# Fitting a nanobody to an FtrD-like domain

The starting design was a 115-residue nanobody that had no reliably predicted position on its target, a bacterial membrane iron-sulfur protein with an FtrD-like domain.

Target sequence: MLFLILIPLSAISAQKKESKETVGKSDVISYPVSDFKDGKAKFYAYESNGVKIKYFILKSSDGVIRAAFDACDVCFKHKQGYYQEGDQMVCRRCGQKFPSSKVNEVKGGCNPAPLNRKIEGNKVIINKSDILEGEFYFSQ

Starting nanobody: QVQLVESGGALVQPGGSLRLSCAASGFTVRSYNMRWYRQAPGKEREWVAGMKKNSDLTSYEDSVKGRFTISRDDARNTVYLQMNSLKPEDTAVYYCNVIIGTDYWGQGTQVTVSS

This is the structural model for those sequences.
Amino acid sequence: MLFLILIPLSAISAQKKESKETVGKSDVISYPVSDFKDGKAKFYAYESNGVKIKYFILKSSDGVIRAAFDACDVCFKHKQGYYQEGDQMVCRRCGQKFPSSKVNEVKGGCNPAPLNRKIEGNKVIINKSDILEGEFYFSQ
Amino acid sequence: QVQLVESGGALVQPGGSLRLSCAASGFTVRSYNMRWYRQAPGKEREWVAGMKKNSDLTSYEDSVKGRFTISRDDARNTVYLQMNSLKPEDTAVYYCNVIIGTDYWGQGTQVTVSS
């Protein structure tokens, strides 16, 4: 008599990961450019006035460091954000896929909402004032 | 200089309505995300509603959704909060807010919902 119940173990867990970055200056948040060399999106949160503002940074396949909020104009109310699938960012709500090279290039609709950034030497610089403009998407 | 002046707060009965105004100067309200907050006695200031810059996109805290409406009059450089079906739990000082490098707040307007 065999009573073996095969339980399939799905190894692939949630792709979205949130991490907290250490703040360097009162006006900006910086990250080493080397954090993004593998092309994987890294997810961050900034808390202000009781609101957790979520965003991500990646190096797209064209070699450009890109940043966006973990939200869009259409689906933000569902609070689900994005995950990365290969070279694409995928909205968890509507399933629409956006090439990573279009992050910061296209806005509106379900495109990830752009977040300004600049590169200074080996650091990615994001102004806290630009992060705070994203509060609109997360104030629920 | 950036200034926000709230008005329209009053004492009203439960189920009543009020319209709050936020007159802005020193910037164009359409060009920035505009927000309403409130603070009840003994509680922290909490977000109530927001309107995205350069659009009609709005969002609301769950307890006010369907009862409150944020709007913007570009010609008057003014933001409004229409409050319907008011409840005692809505009693608070209401603040208008904008971020231009840093947070700017008005002095607030008192809303009291009581029998």
């Amino acid at each position: 008599m065999l009573f073996l119940i095969l339980i399939p173990l799905s190894a692939i867990s949630a792709q979205k990961k949130e991490s907290k970055e250490t703040v360097g200056k009162s006006d900006v948040i910086s990250y080493p450019v080397s954090d993004f060399k593998d092309g994987k999106a890294k997810f961050y949160a900034y808390e202000s006035n009781g609101v957790k503002i979520k965003y991500f940074i990646l190096k797209s396949s064209d070699g450009v460091i890109r940043a966006a909020f973990d939200a869009c104009d259409v689906c933000f109310k569902h609070k689900q954000g994005y995950y990365q699938e290969g070279d694409q960012m995928v909205c968890r709500r509507c399933g629409q896929k956006f090439p990573s090279s279009k992050v910061n290039e296209v806005k509106g609709g379900c495109n990830p909402a752009p977040l300004n950034r600049k590169i200074e030497g080996n650091k990615v610089i994001i102004n806290k004032s630009d992060i705070l403009e994203g509060e609109f998407y997360f104030s629920q | 200089q950036v200034q926000l002046v709230e008005s329209g707060g009053a004492l009203v009965q439960p189920g009543g309505s009020l319209r709050l105004s936020c007159a802005a100067s020193g910037f164009t309200v359409r060009s920035y995300n505009m927000r309403w907050y409130r603070q009840a006695p003994g509680k922290e200031r909490e977000w109530v509603a927001g309107m995205k810059k350069n659009s009609d996109l709005t969002s609301y805290e769950d307890s006010v959704k369907g009862r409150f409406t944020i709007s913007r009059d570009d010609a008057r450089n003014t933001v409004y909060l229409q409050m319907n079906s008011l409840k005692p739990e809505d009693t608070a000082v209401y603040y208008c807010n904008v971020i231009i490098g840093t947070d700017y707040w008005g002095q607030g307007t008192q809303v009291t919902v009581s029998s």

All structures, and the effect of every replacement, were computed rather than measured. Residues are numbered sequentially along each chain, not by an antibody scheme. Each mutant was made from and compared with the best design so far, called the parent sequence.

## The three binding loops

The first mutant, N33K/I99Y, put a positive charge in CDR1 and an aromatic ring in CDR3. As with every residue of the starting nanobody, Asn33 and Ile99 had no assignable contacts. Predicted affinity fell, and no dependable complex emerged to explain why.

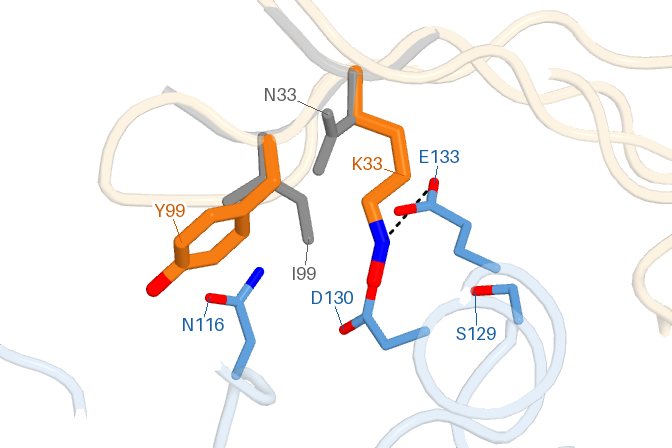
N33K/I99Y near target Asn116, Ser129, Asp130 and Glu133, with old side chains superposed in gray, new ones in orange and target residues in blue. Here and below, any dashes link polar atoms that lie close in one sampled model; the text counts only contacts that most of the models share.

L57K/I99Y paired the same tyrosine with a lysine in place of a hydrophobic CDR2 residue. The pair was predicted to be deleterious, and the nanobody's position stayed uncertain.

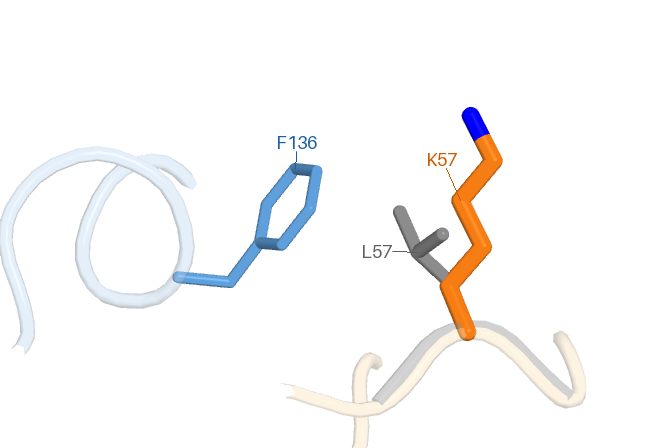
L57K beside target Phe136, with the old binder superposed.

K52V exchanged a long, charged CDR2 side chain for a short, branched one. Predicted affinity was lower, suggesting that the lysine's charge or reach was useful.

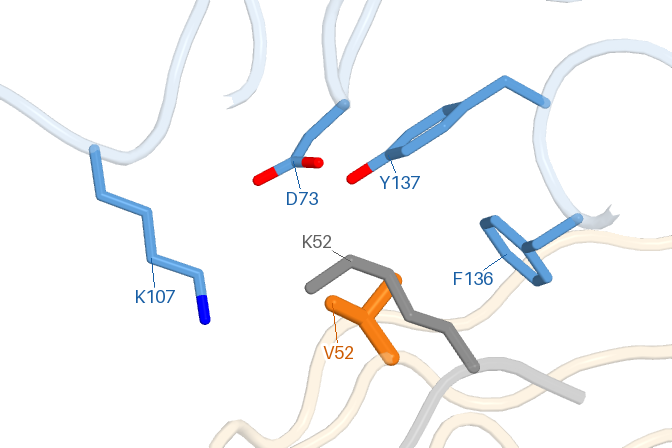
K52V with target Asp73, Lys107, Phe136 and Tyr137.

R30S/I99Y removed a positive charge from CDR1 while again adding the tyrosine. Predicted affinity fell. Tyr99 was a plausible common cause of the losses it accompanied, but it was not tested alone.

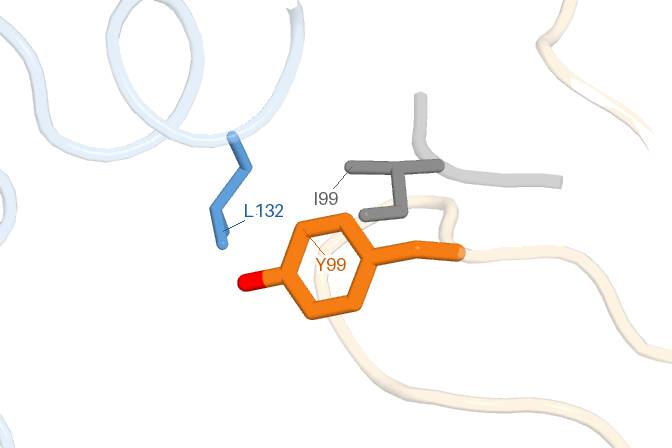
I99Y beside target Leu132.

K52W/I99M introduced a bulky indole in CDR2 and a flexible methionine in CDR3. This was predicted to be deleterious, for reasons the uncertain structure could not reveal.

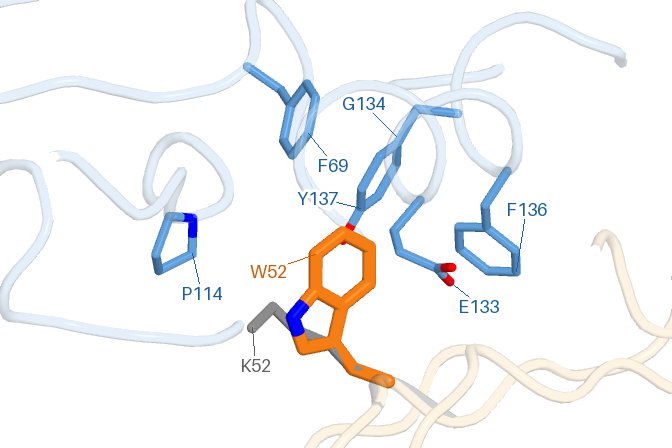
K52W near target Phe69, Pro114, Phe136 and Tyr137, with the old binder superposed.

K52W/S59F placed two aromatic residues in CDR2. Predicted affinity was lower, and the added hydrophobic surface did not settle the nanobody on a site.

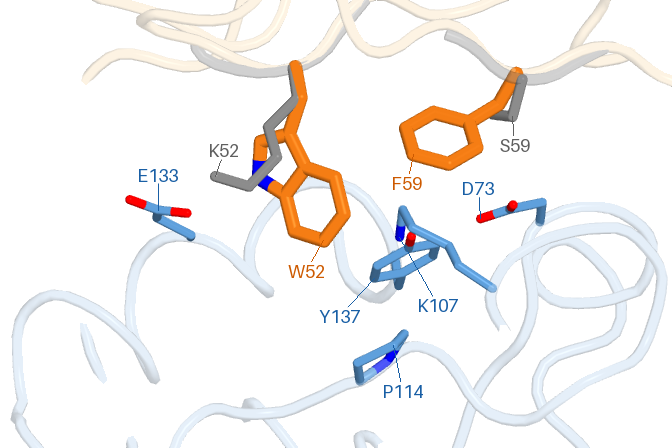
K52W/S59F near target Asp73, Lys107, Glu133 and Tyr137, with the old binder superposed.

T58G removed a CDR2 side chain altogether. Predicted affinity fell. Glycine may have loosened the loop, although there were no trustworthy contacts to support this reading.

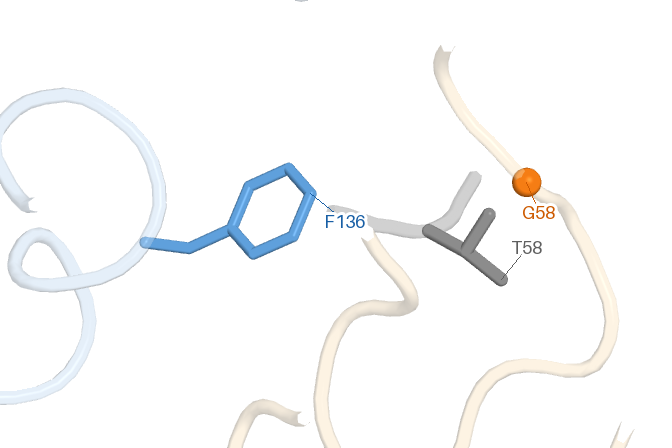
T58G with target Phe136.

K52I substituted a branched hydrocarbon somewhat larger than valine. It was predicted to be deleterious, again suggesting that hydrophobicity could not stand in for lysine here. The starting design remained the parent sequence.

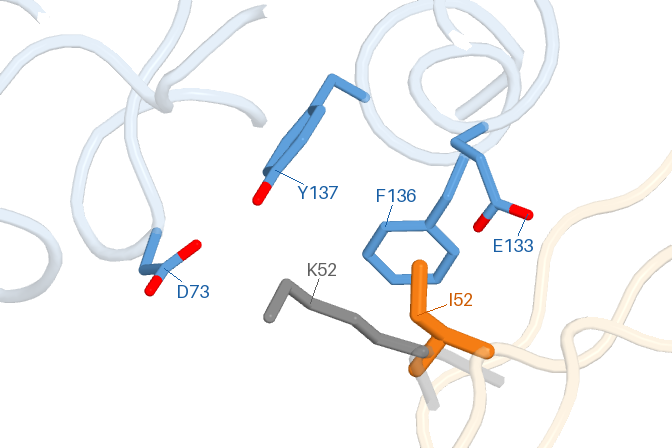
K52I with target Asp73, Glu133, Phe136 and Tyr137.

## CDR2 and its neighboring loops

S59N/G101Y put an amide in CDR2 and a tyrosine in CDR3, at positions with no established contacts. Predicted affinity rose sharply, and this mutant became the parent sequence.

The nanobody now had a well-defined place on the target. Its Asn59 lay against target Phe76 and Phe136 and hydrogen-bonded to the backbone of target Ser139, whereas its Tyr101 only grazed target Ser129. Asparagine suits such a site because its flat amide can rest against rings while still making hydrogen bonds. The contacts point toward Asn59, but replacing glycine could also have stiffened CDR3, and the two effects were not separated.

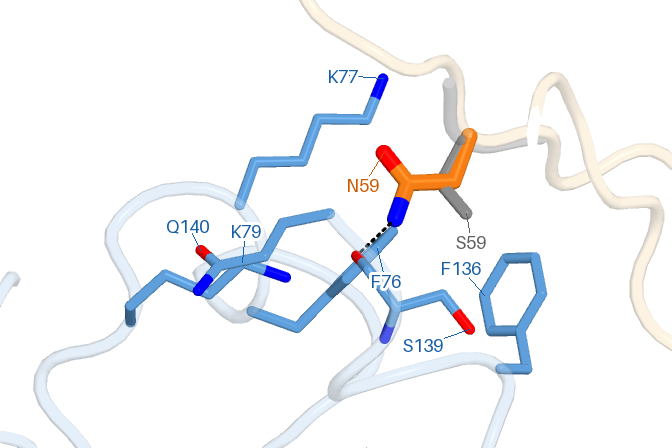
S59N among target Phe76, Lys77, Phe136 and Ser139.

K52V/T58M replaced Lys52, which rested against target Phe136 and Tyr137, and Thr58, which lightly brushed target Phe76, Lys77 and Phe136. Predicted affinity was far lower, and the defined binding position was lost. Valine probably could not reach the rings as lysine's long chain did, though Met58 may have contributed.

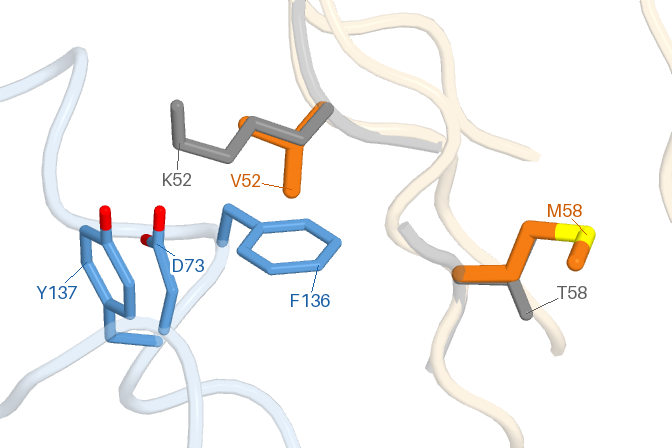
K52V/T58M superposed on the parent complex, near target Asp73, Phe136 and Tyr137.

N33L/T58Y altered the same threonine along with Asn33, which hydrogen-bonded to the backbone of target Glu133. Predicted affinity fell steeply, and the mutant could not be placed reliably. Leucine's side chain cannot make that bond, and tyrosine may have crowded the interface; either could account for the loss.

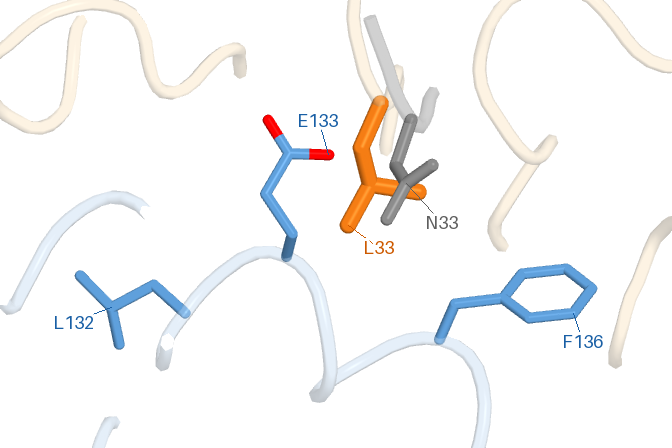
N33L with target Leu132, Glu133 and Phe136.

## The CDR3 side of the interface

R35I/D103I replaced two charged residues with isoleucine. Arg35 had formed a salt bridge with target Glu135, while Asp103 had only skimmed target Asn49. Predicted affinity was higher, and both replacements were carried forward.

The nanobody shifted, with Ile103 settling against target Val23 and Leu132 and Ile35 finding no consistent partner. Framework Tyr37 and Arg45 gained contacts with target Asn49, and binder Asn33 switched its hydrogen bond from the backbone to the side chain of target Glu133. Binder Trp47 and Lys52 lost their packing against target Gln140 and Tyr137, respectively. The new contacts, or the removal of a negative charge facing an acidic region, may have outweighed the lost salt bridge.

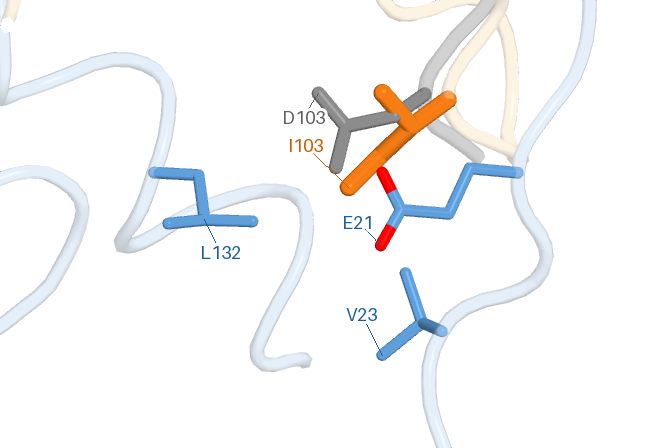
D103I near target Glu21, Val23 and Leu132, with the old binder superposed.

T58E/T102L changed Thr58, whose backbone now hydrogen-bonded to target Lys77, and Thr102, which had no persistent contact. The pair was predicted to be neutral and was not kept. Leu102 met target Gly24 and binder Lys52 regained target Tyr137, but Glu58 made only glancing contacts, without the hydrogen bond. Small gains and losses may have cancelled.

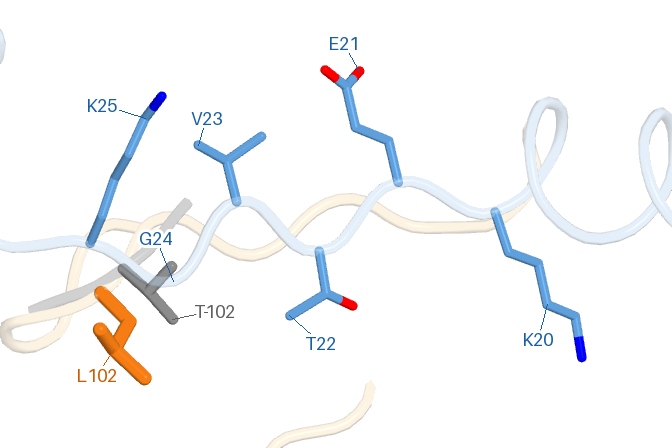
T102L beside the target segment from Lys20 to Lys25.

Y104H replaced a CDR3 tyrosine that made no lasting contact with the target. Predicted affinity was essentially unchanged, so the parent sequence was retained. His104 was equally unengaged, which probably explains the tolerance.

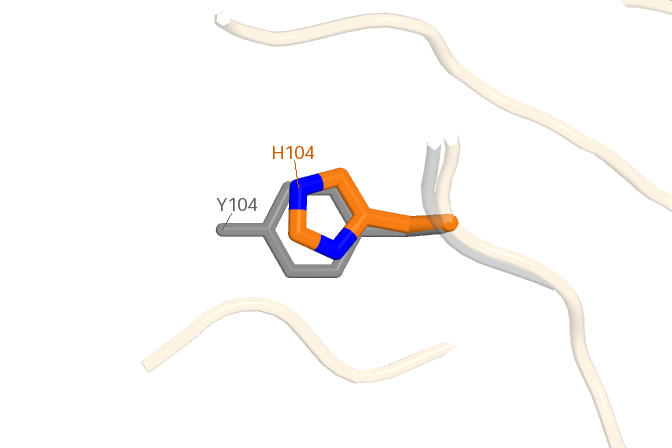
Y104H with the old binder superposed and no target residue near enough to draw.

## Around binder positions 59 and 103

G50P/N59P introduced two prolines into CDR2. Gly50 had just reached target Phe136, while Asn59 lay against target Phe76 and Phe136 and hydrogen-bonded to Ser139 and the Phe136 backbone. The change was predicted to be strongly deleterious, leaving no dependable complex. Proline lacks the side-chain amide and restricts the backbone, so lost bonds and a distorted loop were both plausible causes.

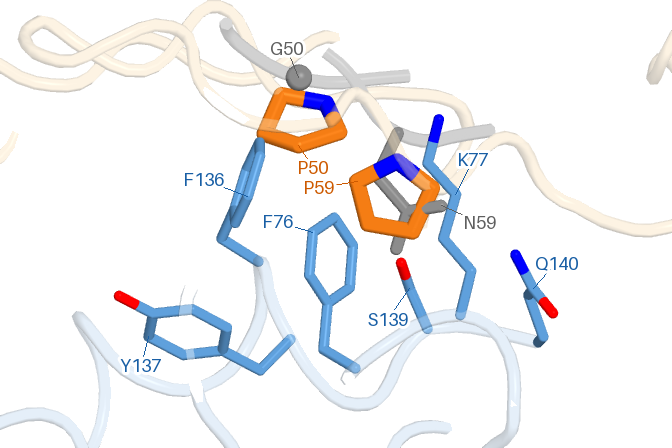
G50P/N59P superposed on the parent complex, near target Phe76, Phe136 and Ser139.

N59D/I103V turned that same asparagine into an acid and shortened the isoleucine touching target Val23 and Leu132. Predicted affinity was far lower, and the binding position became uncertain. Aspartate resembles asparagine in shape, but its charged side chain cannot donate a hydrogen bond to a backbone carbonyl and is costly to bury. That seems the likelier cause, although Val103 was not tested separately.

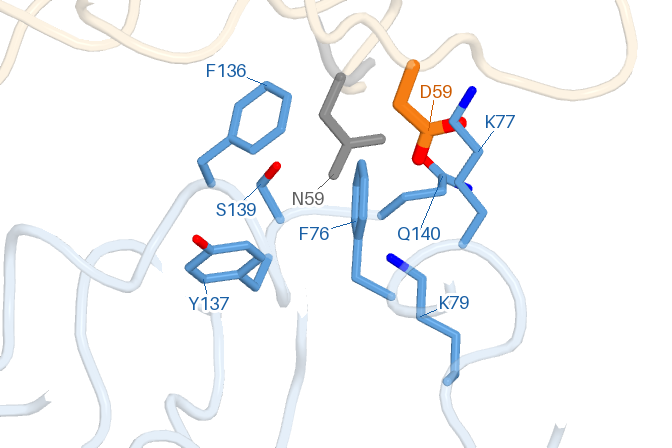
N59D among target Phe76, Lys77, Phe136 and Ser139.

L57F/N59W enlarged both Asn59, at the two target phenylalanines, and Leu57, which sat against target Asp73, Phe76 and Phe136. Predicted affinity fell sharply, and the nanobody again lacked a clear position. The larger rings may not have fitted a surface already closely covered.

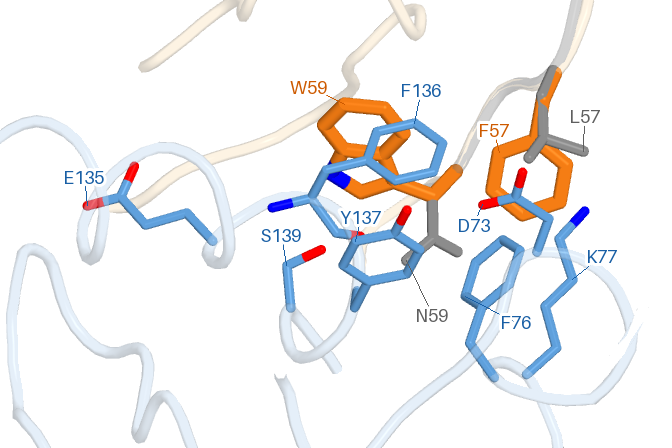
L57F/N59W superposed on the parent complex, near target Asp73, Phe76, Phe136 and Ser139.

I103R put a long, positive side chain in place of the isoleucine against target Val23 and Leu132. Predicted affinity rose, and the replacement was kept.

Arg103 formed a salt bridge with target Glu135 and a hydrogen bond to target Ser48. Elsewhere, binder Lys53 paired with target Glu133, and binder Asn33 returned to that residue's backbone. Framework Arg45 and Trp47 lost hydrogen bonds to target Asn49, while Trp47 gained one to the backbone of target Glu135. Arginine probably helped by giving Glu135 a positive partner again, a role Arg35 had once filled.

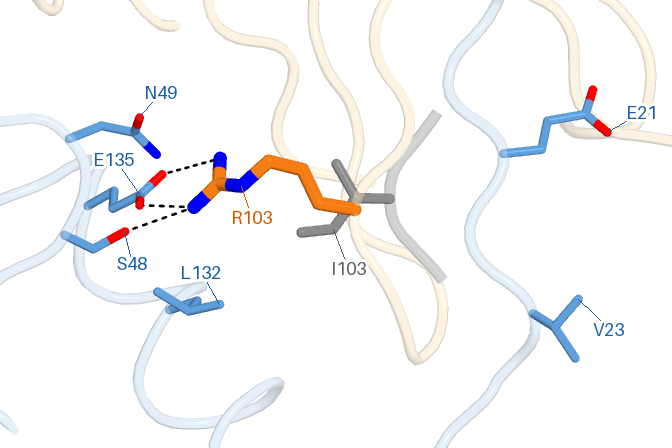
I103R with target Val23, Ser48, Asn49, Leu132 and Glu135.

## The assembled interface

The best design carried R35I/S59N/G101Y/D103R. Its predicted affinity was far higher than that of the starting nanobody, and its interface was modelled with confidence.

Final nanobody: QVQLVESGGALVQPGGSLRLSCAASGFTVRSYNMIWYRQAPGKEREWVAGMKKNSDLTNYEDSVKGRFTISRDDARNTVYLQMNSLKPEDTAVYYCNVIIYTRYWGQGTQVTVSS

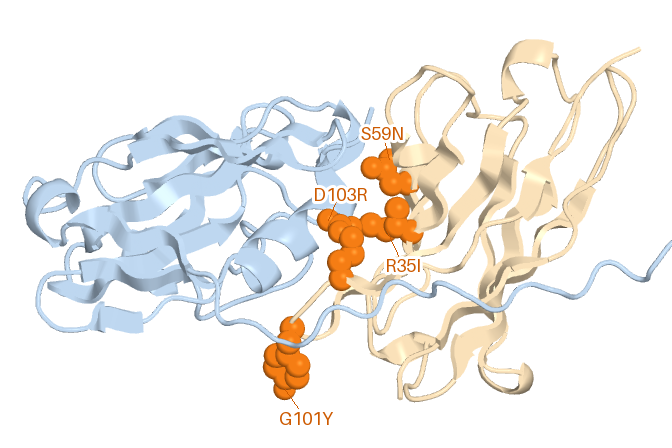
The final complex, with the target in pale blue, the binder in pale orange and side chains that differ from the start as orange spheres.

The predictions favor a binder that covers target Phe76, Phe136 and Tyr137 with CDR2. Binder position 59 suits a compact, neutral amide that both packs and hydrogen-bonds, with Leu57 alongside and the backbone of Thr58 bonded to target Lys77. Position 52 suits lysine, which in the final model lay against the rings and formed a salt bridge with target Asp73.

Around this patch, the predictions favor polar partners for the target's charges. Binder Arg103, Tyr37 and Trp47 engaged target Glu135, binder Asn33 and Lys53 engaged target Glu133, and binder Asp62 paired with target Lys79. The binder's Ile35 added packing against target Glu135, and its Ile99 against target Ser129 and Leu132.

The clearest things to avoid are branched hydrophobic residues at binder position 52 and glycine at 58, each predicted to be deleterious alone. Tryptophan at 52, an acid, proline or aromatic ring at 59, and the replacements tried at 33 and 99 were also disfavored, though they were tested only alongside other changes.